The target is a TetR/AcrR family transcriptional regulator C-terminal domain-containing protein from Gammaproteobacteria. Its site combines a helical surface with a neighboring extended stretch of chain, and the binder is an 80-residue minibinder.

Target sequence: MLECGDPVVDQELKPDMAAKKFDKAKAGRTALSRELILRSTLAIVDSDGLEGLTIRKLAAALGVTPMAIYRHYKNKTEIEDELVDLVVGNYDVTNHEAEDWREWLAQSYLLMRKALCEHPGIIPLLNGAIYQAGNALAVMEKILAVLCRAGLPAERAARLFHTAMAYTIGAVVLMGHGSGLAATDGDDEEQLRQRKARYEVLSRNRYPKVVELAAQIASSSEDTQFLAGLRQIIRAFEK

Starting binder: MIRVKINDDGEVTLELDDDATYQVMVFLFRKGSKRILRFDSFQVDPSKDQGKIDLKKYAGSVFADLEDGDYELEVEYLEL

Computed backbone of the complex, before any changes:
């Protein structure tokens, strides 16, 4: 699944969806495919989280029997592995340019953070087994090659890769995506205000520093704070 | 992938041949996002609707109570 065509100059900008019409109704699929199965899997995971994904629900969404899905996949785990690879491929996190390898690396992990924030349902699937699939392995290879060319010894390059990945996943989880459900469509400033308020209403007698630092704690999820932390990690692994 | 336009009276329609039954899958995106905001699927016999499937009728949950903003709709279908 990829982005829909843009720009759209008609009035689909209004919330009531007025003026939509499907001229390409016959261009849709007429047979079950791995691509359609994966797109439907992603739809279920994005809307209901990973725990909402079952073969029965997927089969119902596709209008087929579970056996029809098993003709394409050995088991649910194989579908989940390909789902992770689809998300990694969609975001192309290493296909960008920077003159400095440190900035290139920071940007790569920022894009990875964006992918996980858009598809938090795949976070529980990030468990080592995913590095056996094509797109995820290509990302790993590209990052390690850049680190080695920058002069990092092999052990240090591997540790930086893993440390930066762990930091990135942790940042996504701490932003409230640990449930696997995608963020609501409220704006970032309102979400920040709500996070701050949740700390400010606590007992000052029991939690004086949490209340005192509520603004700083709440703001730690912003892109600028993520990059600041990531750059500190990168510096720590330099010689 | 199908680009979607809503007509002036708020109808969102899909035209399908009326000689088969289809499973239809509807994916809603916020403009510029790759995250599927809402998803629904349904089975339909287009002959009951003269080949013009009203998506708000069949997948109403996708369109209900949307906040102001720019959206894009993708529709896939499978002949059964």
């Amino acid at each position: 699944m990829l982005e829909c065509g843009d720009p759209v100059v008609d009035q689909e900008l209004k919330p009531d969806m007025a003026a939509k019409k499907f001229d390409k109704a016959k261009a849709g699929r007429t047979a079950l495919s791995r691509e359609l199965i994966l797109r439907s899997t992603l739809a279920i995971v994005d809307s209901d989280g990973l725990e909402g994904l079952t073969i029965r629900k997927l089969a119902a969404a596709l209008g087929v029997t579970p056996m029809a899905i098993y003709r394409h996949y050995k088991n649910k785990t194989e579908i989940e592995d390909e789902l992770v690879d689809l998300v990694v491929g969609n975001y192309d996190v290493t296909n960008h340019e920077a003159e400095d390898w440190r900035e290139w690396l920071a940007q790569s992990y920022l894009l990875m953070r964006k992918a996980l924030c858009e598809h938090p349902g795949i976070i529980p699937l990030l468990n080592g087994a995913i590095y056996q699939a094509g797109n995820a392995l290509a990302v790993m290879e590209k990052i390690l090659a850049v680190l080695c060319r920058a002069g990092l010894p092999a052990e240090r390059a591997a540790r930086l890769f893993h440390t930066a990945m762990a930091y990135t996943i942790g940042a996504v989880v701490l932003m409230g995506h640990g449930s696997g459900l995608a963020a609501t469509d409220g704006d970032d400033e309102e979400q920040l205000r709500q996070r701050k308020a949740r700390y400010e209403v606590l007992s000052r007698n029991r939690y004086p520093k949490v209340v005192e630092l509520a603004a700083q704690i709440a703001s730690s999820s912003e892109d600028t704070q993520f990059l600041a932390g990531l750059r500190q990690i990168i510096r720590a692994f330099e010689k | 992938m199908i680009r979607v336009k809503i007509n002036d009276d708020g109808e969102v329609t899909l035209e399908l041949d009326d000689d088969a039954t289809y499973q239809v899958m509807v994916f809603l995106f916020r403009k510029g996002s790759k995250r599927i905001l809402r998803f629904d699927s349904f089975q339909v016999d287009p002959s009951k609707d003269q080949g013009k499937i009203d998506l708000k009728k069949y997948a109403g949950s996708v369109f209900a109570d949307l906040e102001d903003g720019d959206y894009e709709l993708e529709v896939e279908y499978l002949e059964l």

All structures here are computed, so every effect on binding is a prediction and not a measurement. Each candidate mutates the running best, initially the starting binder, and is compared with it.

Problem: Binder V4, in the first strand, rests against target K20. What does V4E do?

Solution: Predicted binding is about the same, so the running best stays. The binder shifts and E4 meets target F22 instead, perhaps trading one modest contact for another.

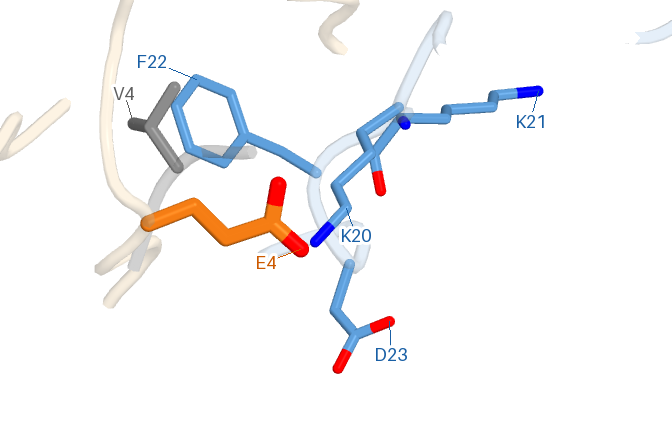
V4E near target K20, K21, F22 and D23, with the old side chain gray, the new one orange and target residues blue. Each close-up shows one of several predicted models, with close polar atoms joined by dashes; the text counts only contacts that most of the models share.

Problem: Binder F63 lies in a loop without steady target contact. How does F63I fare?

Solution: The candidate is predicted to bind about as tightly and is set aside. I63 also lacks a steady partner, which may explain the tolerance, although the binder moves and its L78 leaves target T30.

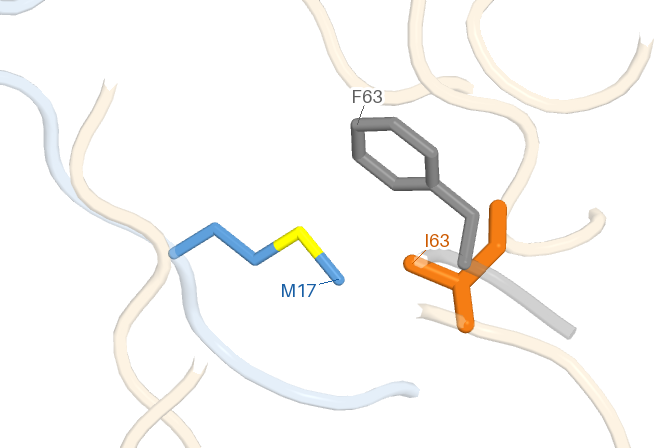
F63I with target M17.

Problem: Binder I36, in a loop, nestles against target L42 and A43, and its backbone hydrogen-bonds to target D46. What follows from I36P?

Solution: The candidate is predicted to bind more weakly and is dropped. It cannot be placed reliably on the target. Proline has no backbone NH and restricts the loop's shape, so it probably disturbs both the hydrogen bond and the nonpolar fit.

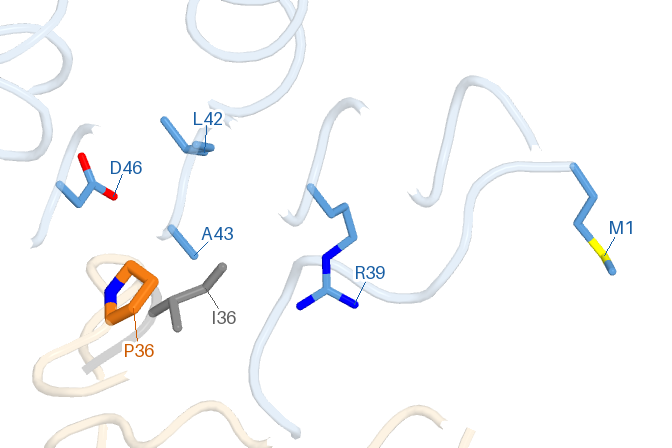
I36P with target R39, L42, A43 and D46.

Problem: Binder strand residue F39 covers target A43 and A61, while binder L73, in the last strand, touches target F22. What happens with F39I+L73K?

Solution: Weaker binding is predicted, and neither mutation is kept. The modeled arrangement is uncertain. Isoleucine may cover the alanines less well, or lysine's charge may suit the aromatic ring's surroundings poorly, but the two effects cannot be separated.

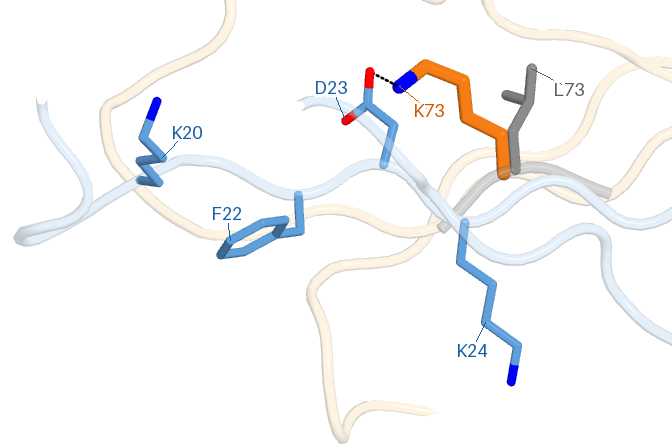
L73K with target K20, F22, D23 and K24.

Problem: Binder Q23, in the third strand, hydrogen-bonds to the backbone of target A60 and A61 and lies against target L62 and G63. What is expected of Q23Y?

Solution: This candidate is predicted to bind far more weakly and is discarded. No dependable placement emerges. Glutamine's amide suits the exposed backbone at a helix end, and a bulky ring probably cannot reproduce that fit.

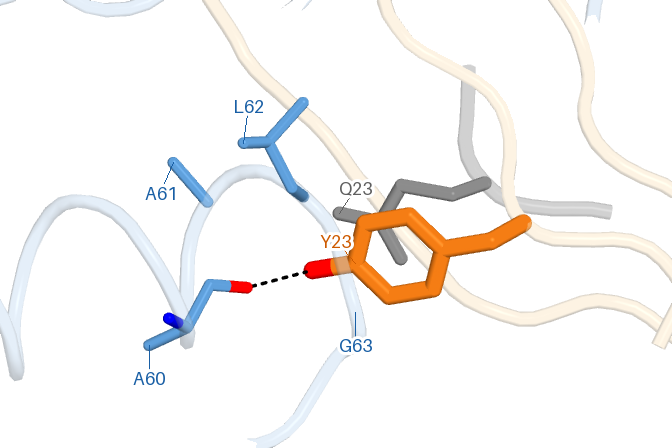
Q23Y with target A60, A61, L62 and G63.

Problem: Binder loop residue D8 has no lasting target contact. Does D8W make a difference?

Solution: Predicted binding hardly changes, and the running best stands. W8 finds no steady partner either, so its large surface apparently goes unused. The binder resettles, and its Q23 loses the hydrogen bond to target A60.

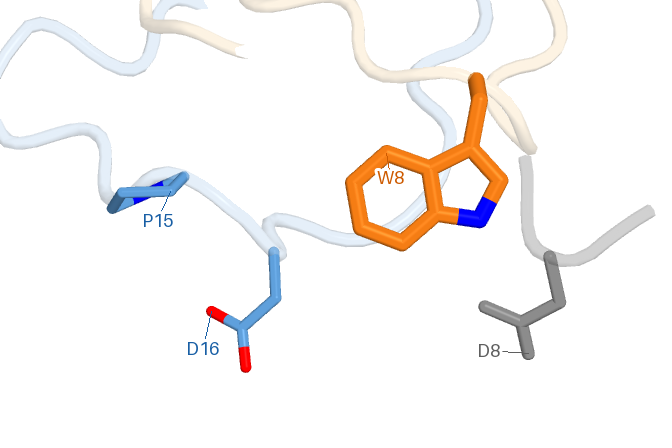
D8W with target P15 and D16, the old binder laid onto the new pose.

Problem: Binder V4 touches target K20, and binder E72, in the last strand, sits near the like charge of target D6. How does V4D+E72Y compare?

Solution: It is predicted to bind about equally well and is not retained. In a shifted arrangement, D4 only grazes target D23 and K24, and Y72 brushes target D23. Any relief from charge repulsion may be small or offset by the loss of valine's contact.

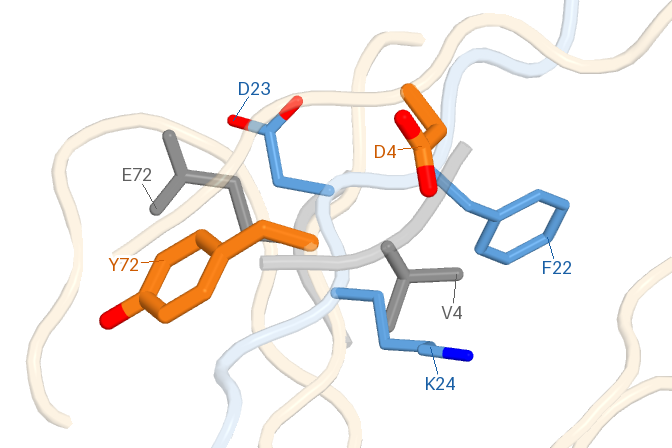
V4D+E72Y with target F22, D23 and K24, the old binder laid onto the new pose.

Problem: Binder F39 covers target A43 and A61. Binder Y77, in the last strand, leans on target G28 and hydrogen-bonds to its backbone. What does F39Y+Y77T do?

Solution: Predicted binding stays level, so the pair is left behind. The binder moves: Y39 meets target A43, I44 and S47, the T77 backbone hydrogen-bonds to target T30, and binder L78 loses its contact with T30. The exchanges may roughly balance.

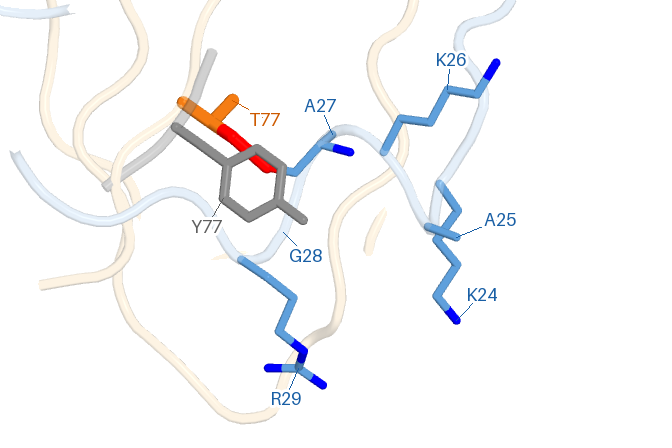
Y77T beside target K24 through R29.

Problem: Binder K56, in a loop, skims target M17. What comes of K56L?

Solution: No real change in binding is predicted, and the running best remains. The binder shifts and L56 settles against target M17. The nonpolar pairing is chemically reasonable but perhaps too peripheral to matter.

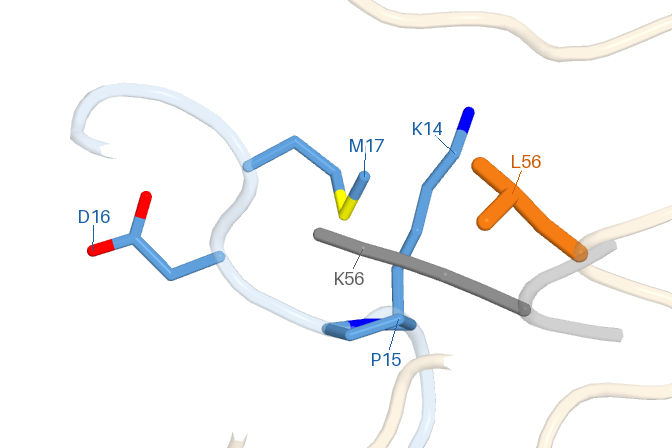
K56L with target K14, P15, D16 and M17.

Problem: Binder loop residue D17 has no consistent target partner. How does D17P fare?

Solution: The candidate is predicted to bind much as before and is passed over. P17 has no consistent partner either, although the binder moves and its Q23 loses the bond to target A60. Unlike position 36, this position has no bond to the target for proline to disrupt.

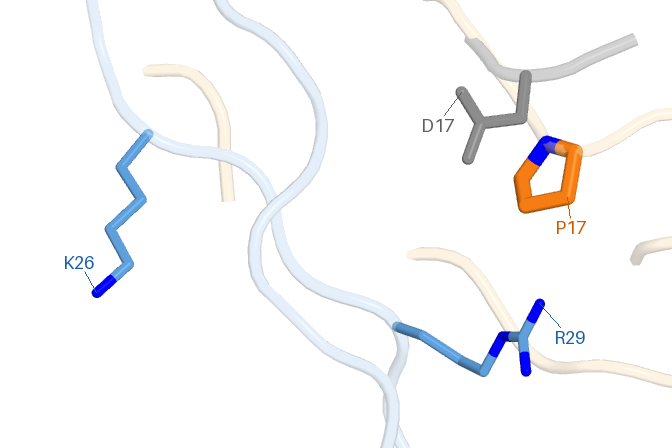
D17P with target K26 and R29.

Problem: Binder M25, in the third strand, lies against target L36 and L62. What is the effect of M25H?

Solution: Far weaker binding is predicted, and the mutation is dropped. The binder's position becomes uncertain. A rigid, polar imidazole is probably a poor partner for the target's leucines.

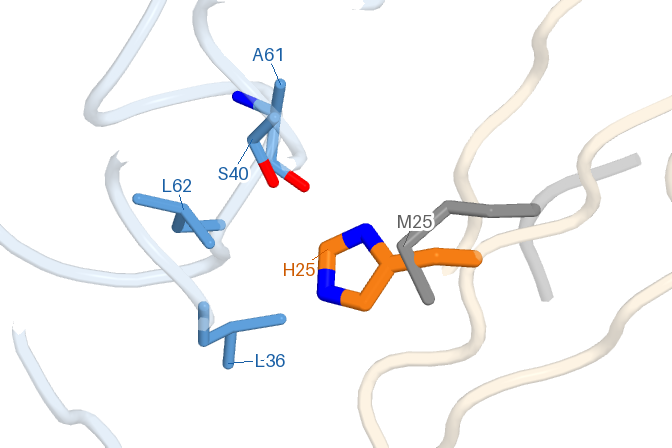
M25H with target L36, S40, A61 and L62.

Problem: Binder D17 lacks steady target contact, while binder F27, in the third strand, lies across target R39 and A43. What happens with D17N+F27I?

Solution: The pair is predicted to bind far more weakly and is discarded. No trustworthy complex emerges. Since position 17 tolerates proline, the likelier cause is losing the flat ring against the target helix, though F27I is not tested alone.

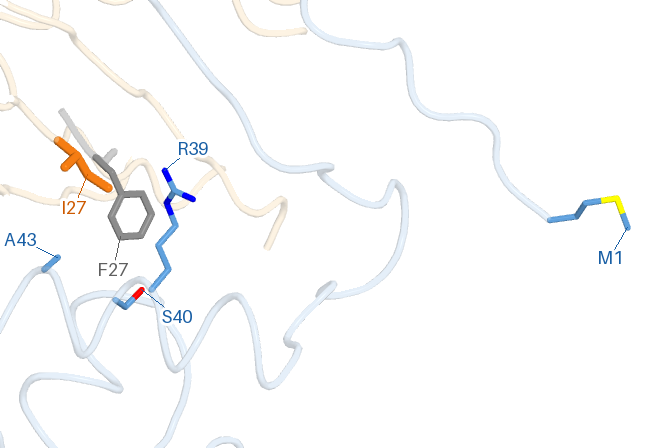
F27I with target R39, S40 and A43.

Problem: Binder S33, in a loop, hydrogen-bonds to target E118. What follows from S33R?

Solution: The candidate is predicted to bind far more tightly and becomes the running best. R33 forms salt bridges with target E118 and D185, so its reach and positive charge probably suit this acidic patch. The binder also shifts: its V4 gains contact with target A25, its Y77 meets target A27, and its Y22 hydrogen-bonds to target R29.

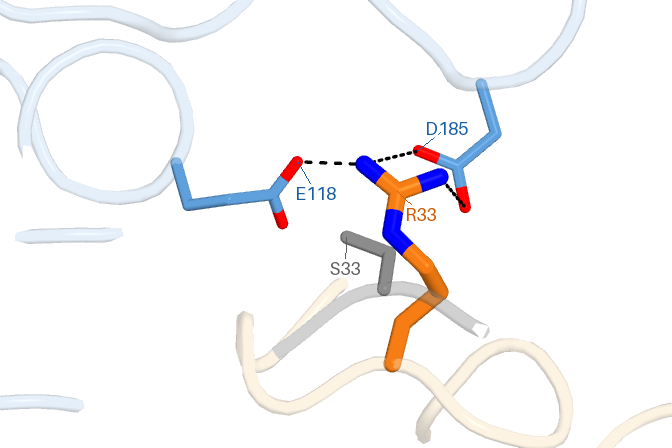
S33R with target E118 and D185.

Problem: Binder M25 touches target L36 and L62. Binder Y77 now lies along target A27, G28 and R29, with backbone-to-backbone hydrogen bonds to G28 and T30. How does M25L+Y77A compare?

Solution: Tighter binding is predicted, and both mutations join S33R in the running best. L25 only lightly contacts target S40, A61 and L62, while A77 keeps the backbone bonds. Binder I2 gains target A27 and G28, and binder D17 forms a salt bridge with target R29. Binder E79 loses its bridge to R29, and binder R35 leaves target A182. Removing tyrosine may make room for I2, while leucine keeps position 25 nonpolar, but neither mutation can be credited alone.

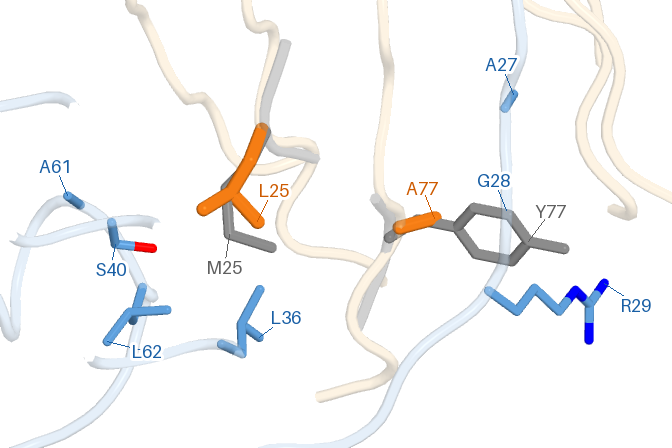
M25L+Y77A with target A27, G28, R29, L36, S40, A61 and L62.

Problem: Binder Y22, in the third strand, rests against target R29 and hydrogen-bonds to it. What does Y22F do?

Solution: It is predicted to bind more tightly and becomes the running best. Binder F22 keeps the ring contact without the hydrogen bond. Target R29 now pairs with binder D18 instead of binder D17 and D19, and binder Q23 loses its packing against target A61. Removing the hydroxyl may let the arginine settle more favorably, but the contacts do not clearly explain the gain.

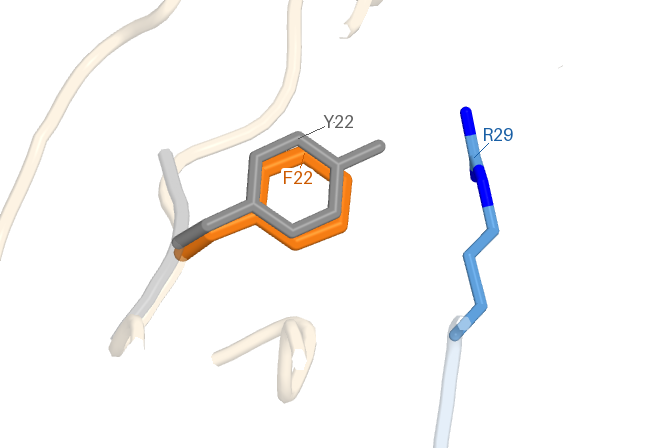
Y22F with target R29.

The overall best carries Y22F+M25L+S33R+Y77A. It has a confidently modeled interface and is predicted to bind far more tightly than the starting binder.

Final binder: MIRVKINDDGEVTLELDDDATFQVLVFLFRKGRKRILRFDSFQVDPSKDQGKIDLKKYAGSVFADLEDGDYELEVEALEL

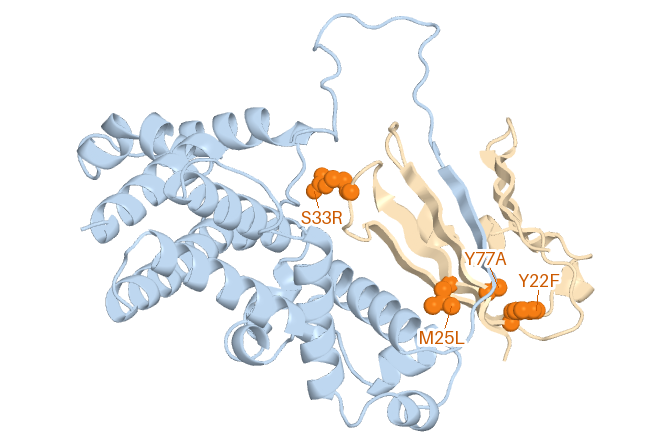
The whole final complex, with the target pale blue, the binder pale orange and side chains that differ from the start as orange spheres.

On the target's helices, the predictions favor glutamine at binder position 23 for the backbone of target A60 and A61, and a nonpolar residue at 25 near target L62. They favor isoleucine at 36 against target L42 and A43, with its backbone bonded to target D46. Aromatic rings at binder 27 and 39 appear to suit the surface around target A43, though that evidence comes from paired mutations. Arginine at binder 33, facing target E118, brings the largest predicted gain.

Along the target's extended stretch, the predictions favor backbone pairing between binder residues 71 to 77 and target K21 to T30. Alanine suffices at binder 77, leucine at 73 covers target F22, and phenylalanine at binder 22 lies against target R29 with an aspartate nearby.

The predictions argue against proline at binder 36, tyrosine at 23 and histidine at 25, and against the pairs F39I+L73K and D17N+F27I. The substitutions tried at binder positions 4, 8, 56 and 63, like proline at 17, offer no predicted advantage.